The binder covered a stretch of helix and the neighbouring loops on a tRNA/rRNA methyltransferase SpoU type domain-containing protein from Bacteria candidate phyla. This surface mixed hydrophobic side chains with a run of basic ones.

Target sequence: MEIHIVLDNIRSAFNVGSIFRSADGAGSVKKIYLCGITTQIDNPKLDKTALGATEMIPSEYYDTTMEAIEELKEKGIPMYSVELTPDAQNFQDIKYPEKIALIFGHEKRGVDEEILKKVDKTVYIPMRGKKESLNVANCASIMLYEITRE

Starting minibinder, 91 residues: EWEEFFELAEEYGFDGLDLLTLISAVIDKLEDEGDEELAEAAQDLFDYFLYAFYVKGADVEDLADFDYEEFDGISDLLKYMYEIFEEYYEN

A model of the two together, with the target as the first chain:
Amino acid sequence: MEIHIVLDNIRSAFNVGSIFRSADGAGSVKKIYLCGITTQIDNPKLDKTALGATEMIPSEYYDTTMEAIEELKEKGIPMYSVELTPDAQNFQDIKYPEKIALIFGHEKRGVDEEILKKVDKTVYIPMRGKKESLNVANCASIMLYEITRE
Amino acid sequence: EWEEFFELAEEYGFDGLDLLTLISAVIDKLEDEGDEELAEAAQDLFDYFLYAFYVKGADVEDLADFDYEEFDGISDLLKYMYEIFEEYYEN
Repeated sequence: MEIHIVLDNIRSAFNVGSIFRSADGAGSVKKIYLCGITTQIDNPKLDKTALGATEMIPSEYYDTTMEAIEELKEKGIPMYSVELTPDAQNFQDIKYPEKIALIFGHEKRGVDEEILKKVDKTVYIPMRGKKESLNVANCASIMLYEITRE
Repeated sequence: EWEEFFELAEEYGFDGLDLLTLISAVIDKLEDEGDEELAEAAQDLFDYFLYAFYVKGADVEDLADFDYEEFDGISDLLKYMYEIFEEYYEN
């Protein structure tokens, strides 16, 4: 399986580092795309939370998320956003392709609307309670383990 | 105490995903309050449960048997689990 992770303007270096750790732990992650305001791997705060995972998982910084999206389209890699939208499907009801890009968004705003228009599918993690959104790093962890558990 | 919490979660029909999302809400609350040390403990618990559910095939009942006293800060964490449960899930 080949997984690409796109971080659409993630604010917190703590969350970025946690996502690197989850990617290393789950396996099958080929590249992390650090887009827009998302921190780059030279940030010392990232080193503390990633615990060496930035050396294990390839990553690249992109000035905009759209640049990362266009690269993935050129490679023919299906792109799924992880976001609660009216047309999102339950993440557990999906047969995932062998190559996939997962797009995670801003802690408060979610995935940018322009990006949502460009993706092939949107999935969501169901939440029973009144909380409307999941922490983005925990969301990535759950998605990665669900997709790779086969 | 932890056993009682897991019995309550089972009575509400929680599965592993429900528990993971509840712990995630606890982490967010602790980060918002600035308690980074306890938030880190909650993250360790999240990672343990994630592995148990997705790799070991455990269910919520299996987690009730774990020795939670081995986690640092675990007593303080339990009260947040109850607070989030009551705030987000009971009403």

All structures and binding outcomes here were computed, not measured.

Initially, the binder's second helix set Leu17 and Leu20 against target Ile142, and its Asp18 formed a salt bridge with target Arg128. Its third helix laid Phe46, Leu50 and Tyr54 along the target from Asn138 to Arg149. Below, mutated residues are always the binder's, and the residues they touch are the target's.

The first design put tyrosine in place of Phe46, which lay against Asn138 and Ile142, and isoleucine in place of Tyr54, which touched Tyr145 and Arg149 and hydrogen-bonded to Glu146. Predicted affinity was far lower than at the start. No reliable bound structure emerged, so blaming the lost ring and hydroxyl of Tyr54 is only a guess.

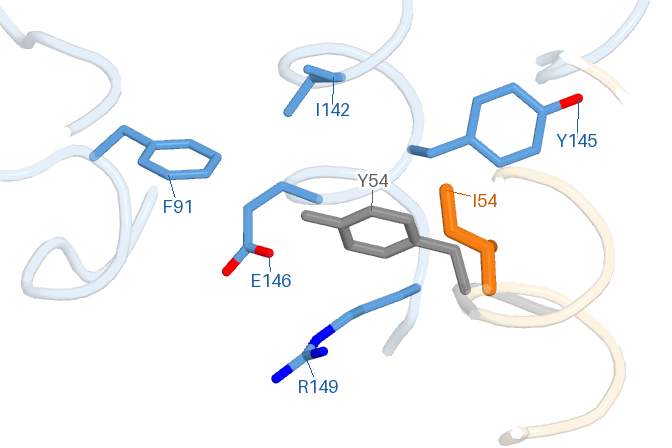
Isoleucine (orange) in place of Tyr54 (gray), overlaid on the earlier pose, with target Tyr145, Glu146 and Arg149 in blue. In every panel, a dashed line is a polar contact in that particular model; a bond that most other predictions lack is treated as absent in the text.

The second design had lysine in place of Ser24, a hydrogen-bond partner of Asn138; methionine in place of Tyr54, beside Tyr145 and Glu146; and glutamate in place of Tyr88, which leaned on Lys131 from the fifth helix. Computed binding went down sharply, and the binder could not be placed with confidence. A long lysine may not have fitted the serine's space, though any of the three could have been responsible.

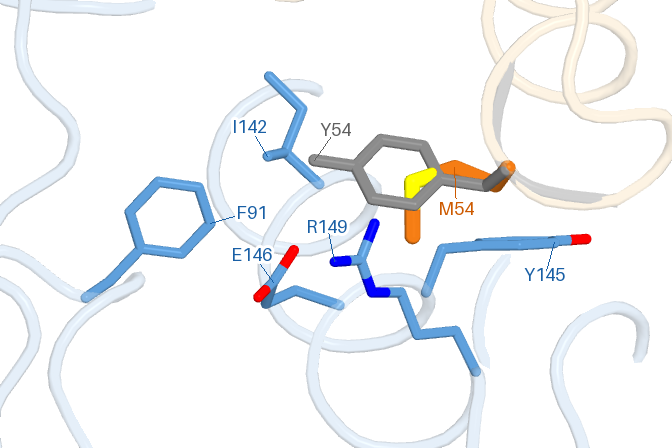
Methionine in place of Tyr54, overlaid on the earlier pose near target Tyr145, Glu146 and Arg149.

Next came glutamate in place of Asp18 and alanine in place of Tyr89, both at Arg128, with leucine in place of Gln43, which hydrogen-bonded to Asn138. Predicted affinity was about unchanged. Glu18 kept the salt bridge, Ala89 made no lasting contact, and Leu43 turned to target Phe14, Ser18 and Thr49. This new packing may have offset the losses.

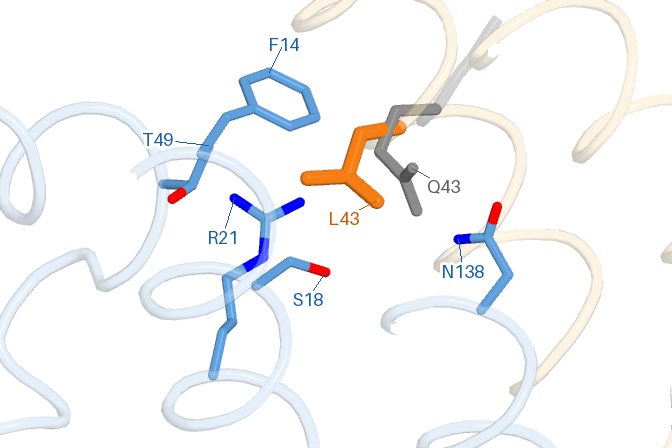
Leucine in place of Gln43, with target Phe14, Ser18, Thr49 and Asn138.

The fourth design, again built on the start, used tyrosine in place of the binder's loop residue Phe14 and asparagine in place of Tyr89, both against Arg128, plus glutamate in place of Ala25, against Lys131. Computed binding held level. Tyr14 and Glu25 kept their positions' contacts, without a new salt bridge, while Asn89 disengaged. The ring at 89 again appeared dispensable.

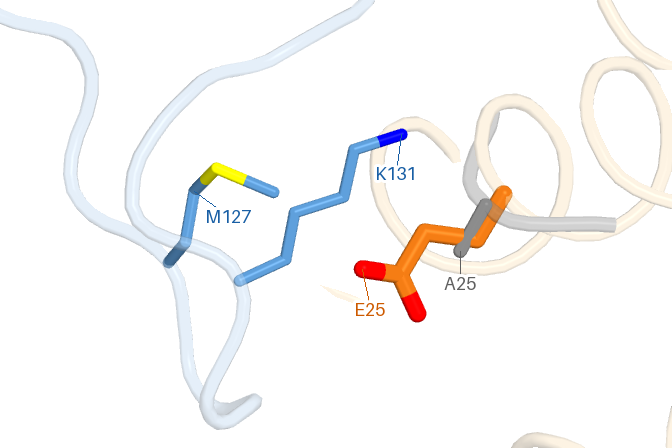
Glutamate in place of Ala25, beside target Met127 and Lys131.

The fifth design put threonine in place of Leu20, on Ile142; serine in place of Glu31, which grazed target Phe14 and Asn135; and phenylalanine in place of Tyr88, on Lys131. The combination was expected to hurt badly and gave no trustworthy pose. A small polar residue at the hydrophobic Ile142 contact is a plausible but unisolated cause.

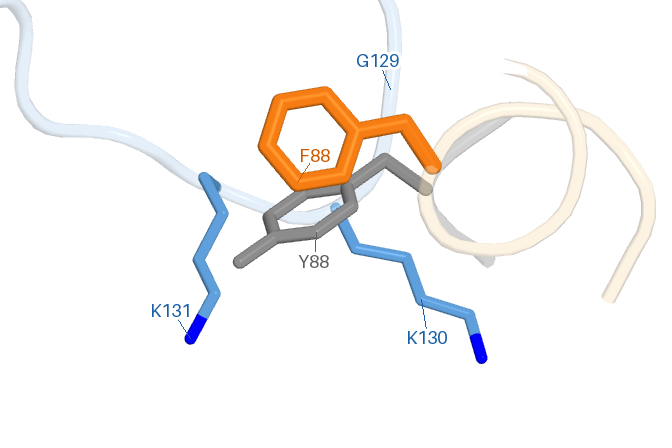
Phenylalanine in place of Tyr88, near target Gly129, Lys130 and Lys131.

The sixth design put leucine in place of Glu31, at the edge of target Phe14, and isoleucine in place of Glu40, a third-helix residue with no stable partner. Predicted affinity was higher, and this became the running best. Both new side chains settled against target Phe14, as did binder Ala39, while binder Glu36 gained a salt bridge to Lys48. The aromatic ring probably favored hydrocarbon neighbours over carboxylates, which are costly to remove from water.

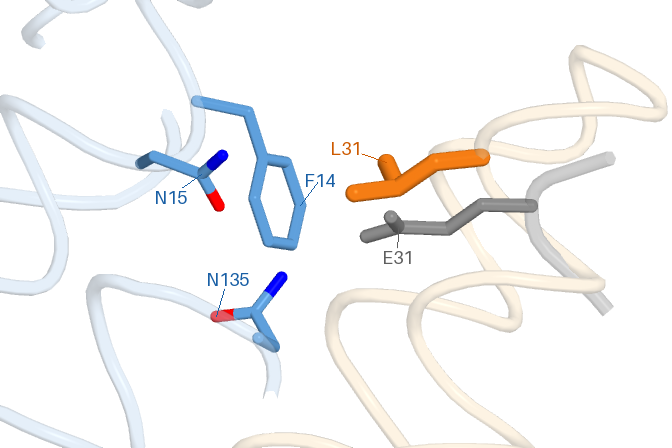
Leucine in place of Glu31, with target Phe14, Asn15 and Asn135.

To that design were added isoleucine in place of Thr21, against Met127 and Leu134; asparagine in place of Gln43, bonded to Asn138; and asparagine in place of Asp47, salt-bridged to target Arg21. Computed binding went up, and all three were carried into the new running best. Ile21 offered the same nonpolar partners a more hydrophobic surface. Asn43 touched target Phe14 and hydrogen-bonded to Ser18, Asn47 stayed against Arg21, and binder Ile27 also reached Phe14. Better hydrophobic matching may have outweighed the lost salt bridges, including that of binder Asp28 to Lys131, but no single mutation can be credited.

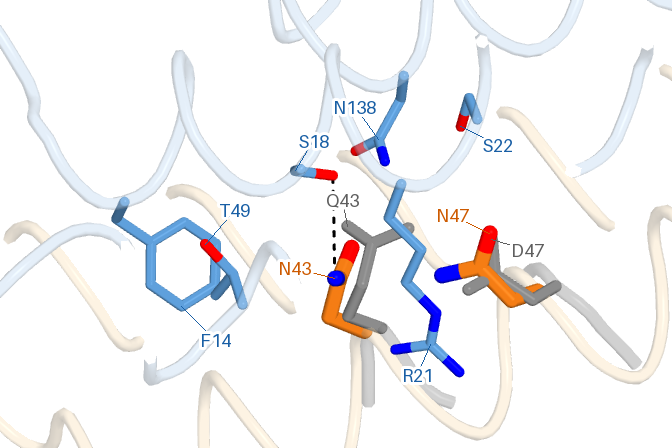
Asparagine in place of both Gln43 and Asp47, with target Phe14, Ser18, Arg21 and Asn138.

The eighth design had histidine in place of Asp28, which hydrogen-bonded to Asn135, methionine in place of Phe53, which brushed Arg149, and glutamine in place of Glu87, which brushed Lys130. Predicted affinity was much lower than for the running best. His28 left Asn135 for Ser133, Met53 lost touch, and Gln87 only grazed Glu132. Binder Tyr88 also lost a backbone hydrogen bond to Lys130, suggesting a disturbed fit along this target loop.

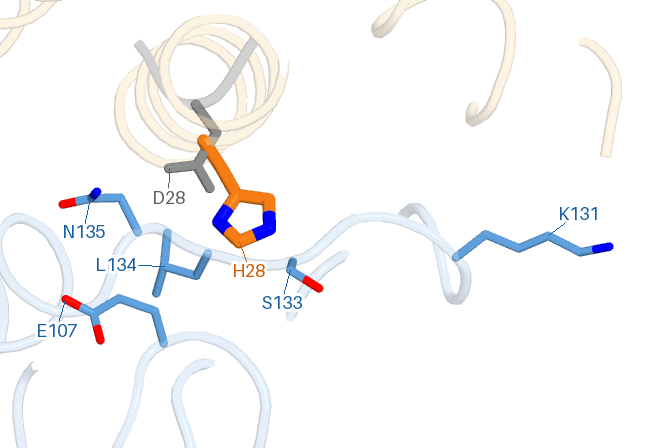
Histidine in place of Asp28, near target Ser133, Leu134 and Asn135.

Valine in place of Leu50, which spanned Ser141, Ile142 and Tyr145, was then paired with phenylalanine in place of Tyr89, on Arg128 and Gly129. Computed binding went down. Phe89 kept its contacts, but Val50 reached only Tyr145, and binder Tyr54 lost its hydrogen bond to Glu146. The shorter valine may have filled the space less well.

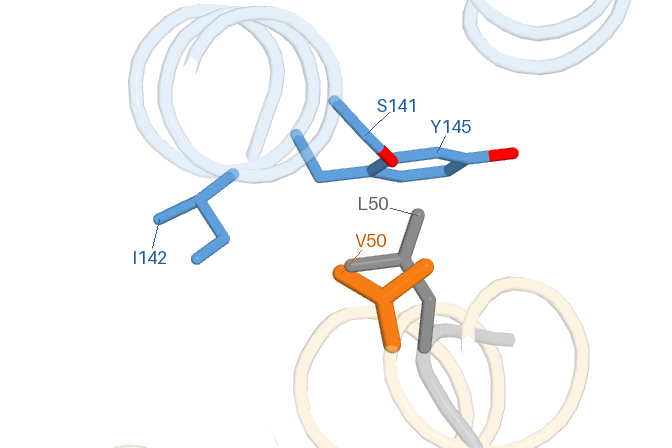
Valine in place of Leu50, facing target Ser141, Ile142 and Tyr145.

The tenth design put tryptophan in place of Tyr12, which skimmed Arg128 from the first helix; tyrosine in place of Phe46, on Asn138, Ser141 and Ile142; and phenylalanine in place of Asn47, on target Arg21. Predicted affinity hardly moved, so the running best stood. Trp12 made a backbone hydrogen bond with Arg128, Tyr46 bonded to Ser141 and the Asn138 backbone, and Phe47 covered Arg21 and Ser22. However, neither binder position 46 nor 50 now covered Ile142, which perhaps cancelled the gains.

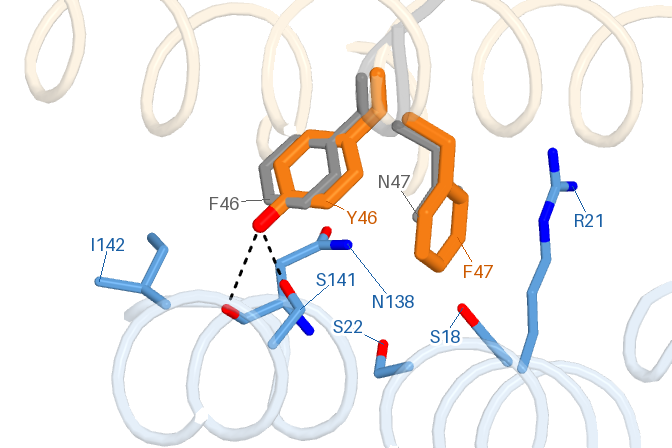
Tyrosine in place of Phe46 and phenylalanine in place of Asn47, with target Arg21, Ser22, Asn138 and Ser141.

The eleventh design used valine in place of Ile40, on target Phe14 and Lys48; glutamine in place of Asn43, on target Phe14 and Ser18; and tyrosine in place of Leu50, on Ser141, Ile142 and Tyr145. These were expected to hurt greatly. Val40 kept only Phe14, Gln43 returned to Asn138, and Tyr50 met Tyr145 and bonded to the Glu146 backbone. Binder positions 20 and 50 both lost Ile142, so the bulky tyrosine may have wedged the helices away from the target.

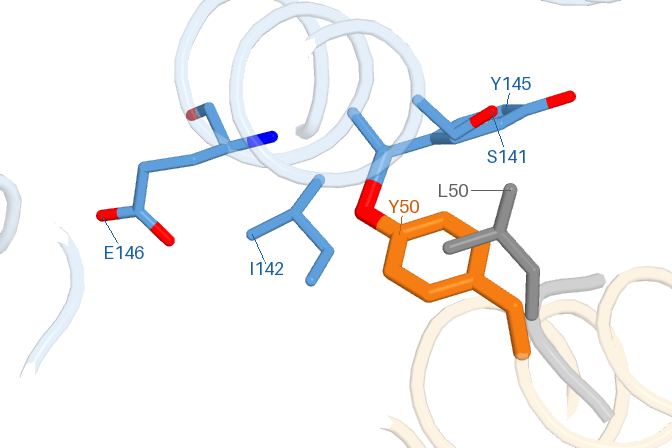
Tyrosine in place of Leu50, with target Ile142, Tyr145 and Glu146.

The twelfth design revisited valine in place of Leu50, at that same helical site, with glutamate in place of Asp76, which had no regular contact. Computed binding stayed about the same, and neither mutation was kept. Glu76 remained unengaged, Val50 again touched only Tyr145, and binder Tyr54 again lost its hydrogen bond. The contacts do not explain why the two valine designs differed, leaving valine's own cost uncertain.

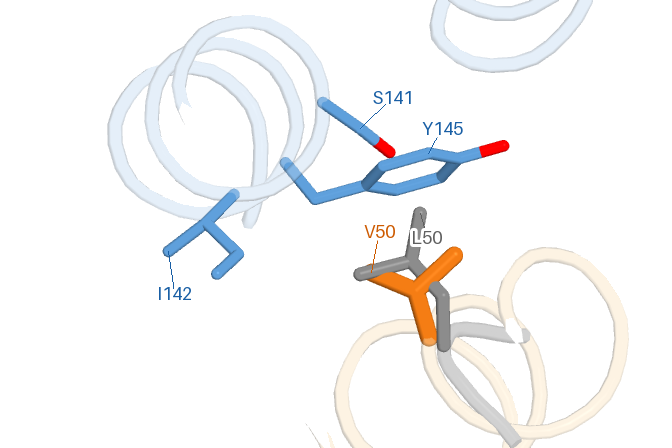
Valine in place of Leu50, beside target Ser141, Ile142 and Tyr145.

Next were phenylalanine in place of Ala25, against Lys131, and asparagine in place of Asp28, bonded to Asn135. The pair was expected neither to help nor to hurt, and was not retained. Phe25 reached Met127, Glu132 and Ser133, while Asn28 kept the Asn135 bond and added one to the Ser133 backbone. Binder Tyr88 and Tyr89 lost Lys130 and Gly129 respectively, apparently trading one hold on the loop for another.

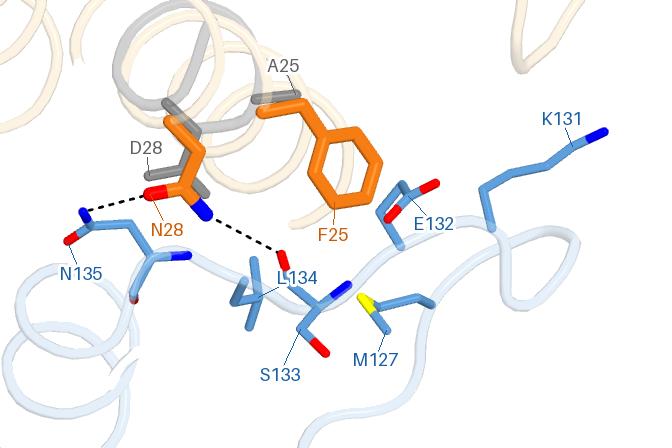
Asparagine in place of Asp28 and phenylalanine in place of Ala25, with target Met127, Ser133 and Asn135.

The fourteenth design had isoleucine in place of Leu50, on Ser141, Ile142 and Tyr145; lysine in place of Tyr54, on Tyr145, Glu146 and Arg149; and phenylalanine in place of Tyr88, on Lys130 and Lys131. Predicted affinity was lower. Ile50 and Phe88 preserved their contacts, whereas Lys54 kept Tyr145 and salt-bridged to Glu146 but lost Arg149. The charge pair may have been a poor substitute for broad aromatic packing.

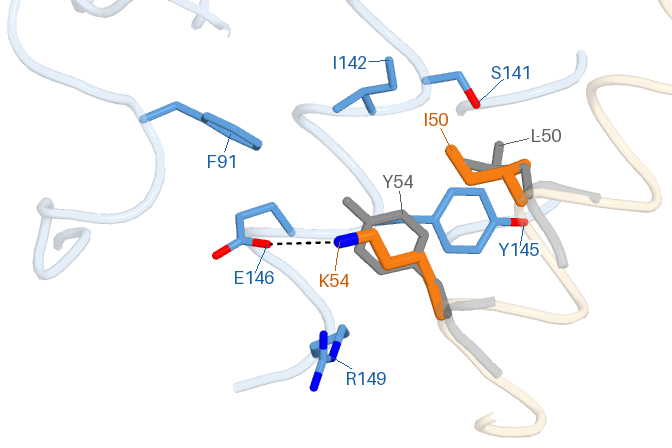
Lysine in place of Tyr54 and isoleucine in place of Leu50, with target Ile142, Tyr145, Glu146 and Arg149.

The fifteenth design put tyrosine in place of Ile21, on Met127 and Leu134; threonine in place of Phe46, on Asn138, Ser141 and Ile142; and serine in place of Asn47, on target Arg21. Computed binding went down steeply. Tyr21 added contacts with Gly129 and Lys131, but Thr46 and Ser47 scarcely reached the target. Lost packing on the target helix, crowding at the loop, or both could account for it.

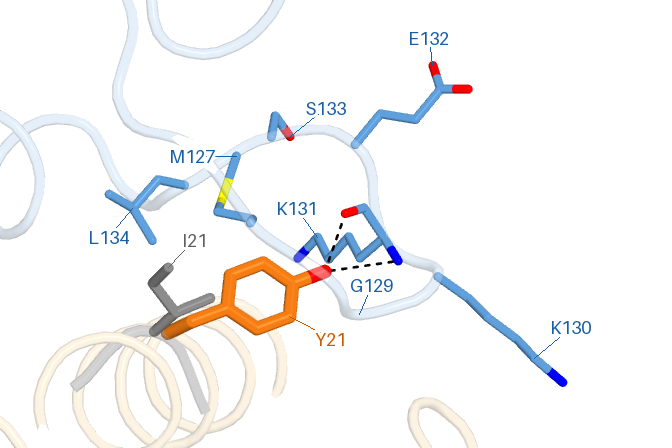
Tyrosine in place of Ile21, with target Met127, Gly129, Lys131 and Leu134.

The seventh design was the best overall, with predicted affinity far higher than at the start. Its new residues were Ile21, Leu31, Ile40, Asn43 and Asn47, and its interface was modelled with confidence.

Final sequence: EWEEFFELAEEYGFDGLDLLILISAVIDKLLDEGDEELAIAANDLFNYFLYAFYVKGADVEDLADFDYEEFDGISDLLKYMYEIFEEYYEN

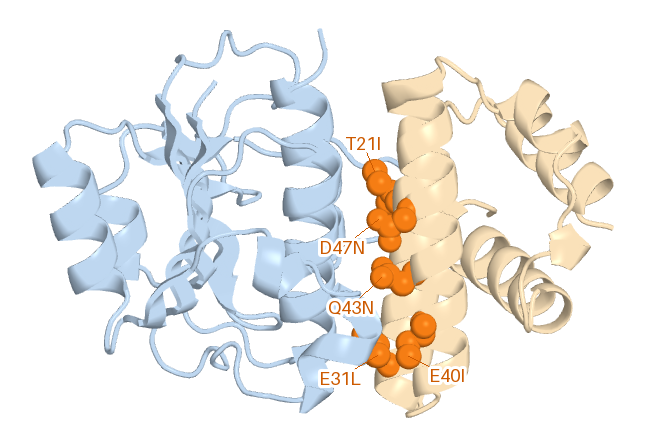
The final complex, with the target pale blue, the binder pale orange and side chains changed from the start as orange spheres.

The predictions favored hydrophobic cover for three target patches: binder Leu31 and Ile40 on Phe14, Ile21 on Met127 and Leu134, and Leu17, Leu20, Phe46 and Leu50 around Ile142. They also favored tyrosine at binder position 54, against Tyr145, Glu146 and Arg149. Short polar binder residues completed the interface, with Ser24 at Asn138, Asn43 at Ser18 and aspartate or asparagine at 28 for Asn135, alongside an acid at 18 for Arg128. Although mutations always came in groups, the predictions argued against acids beside target Phe14, small polar residues at binder positions 20 and 46, bulkier ones at 24, 28 and 50, and replacing Tyr54.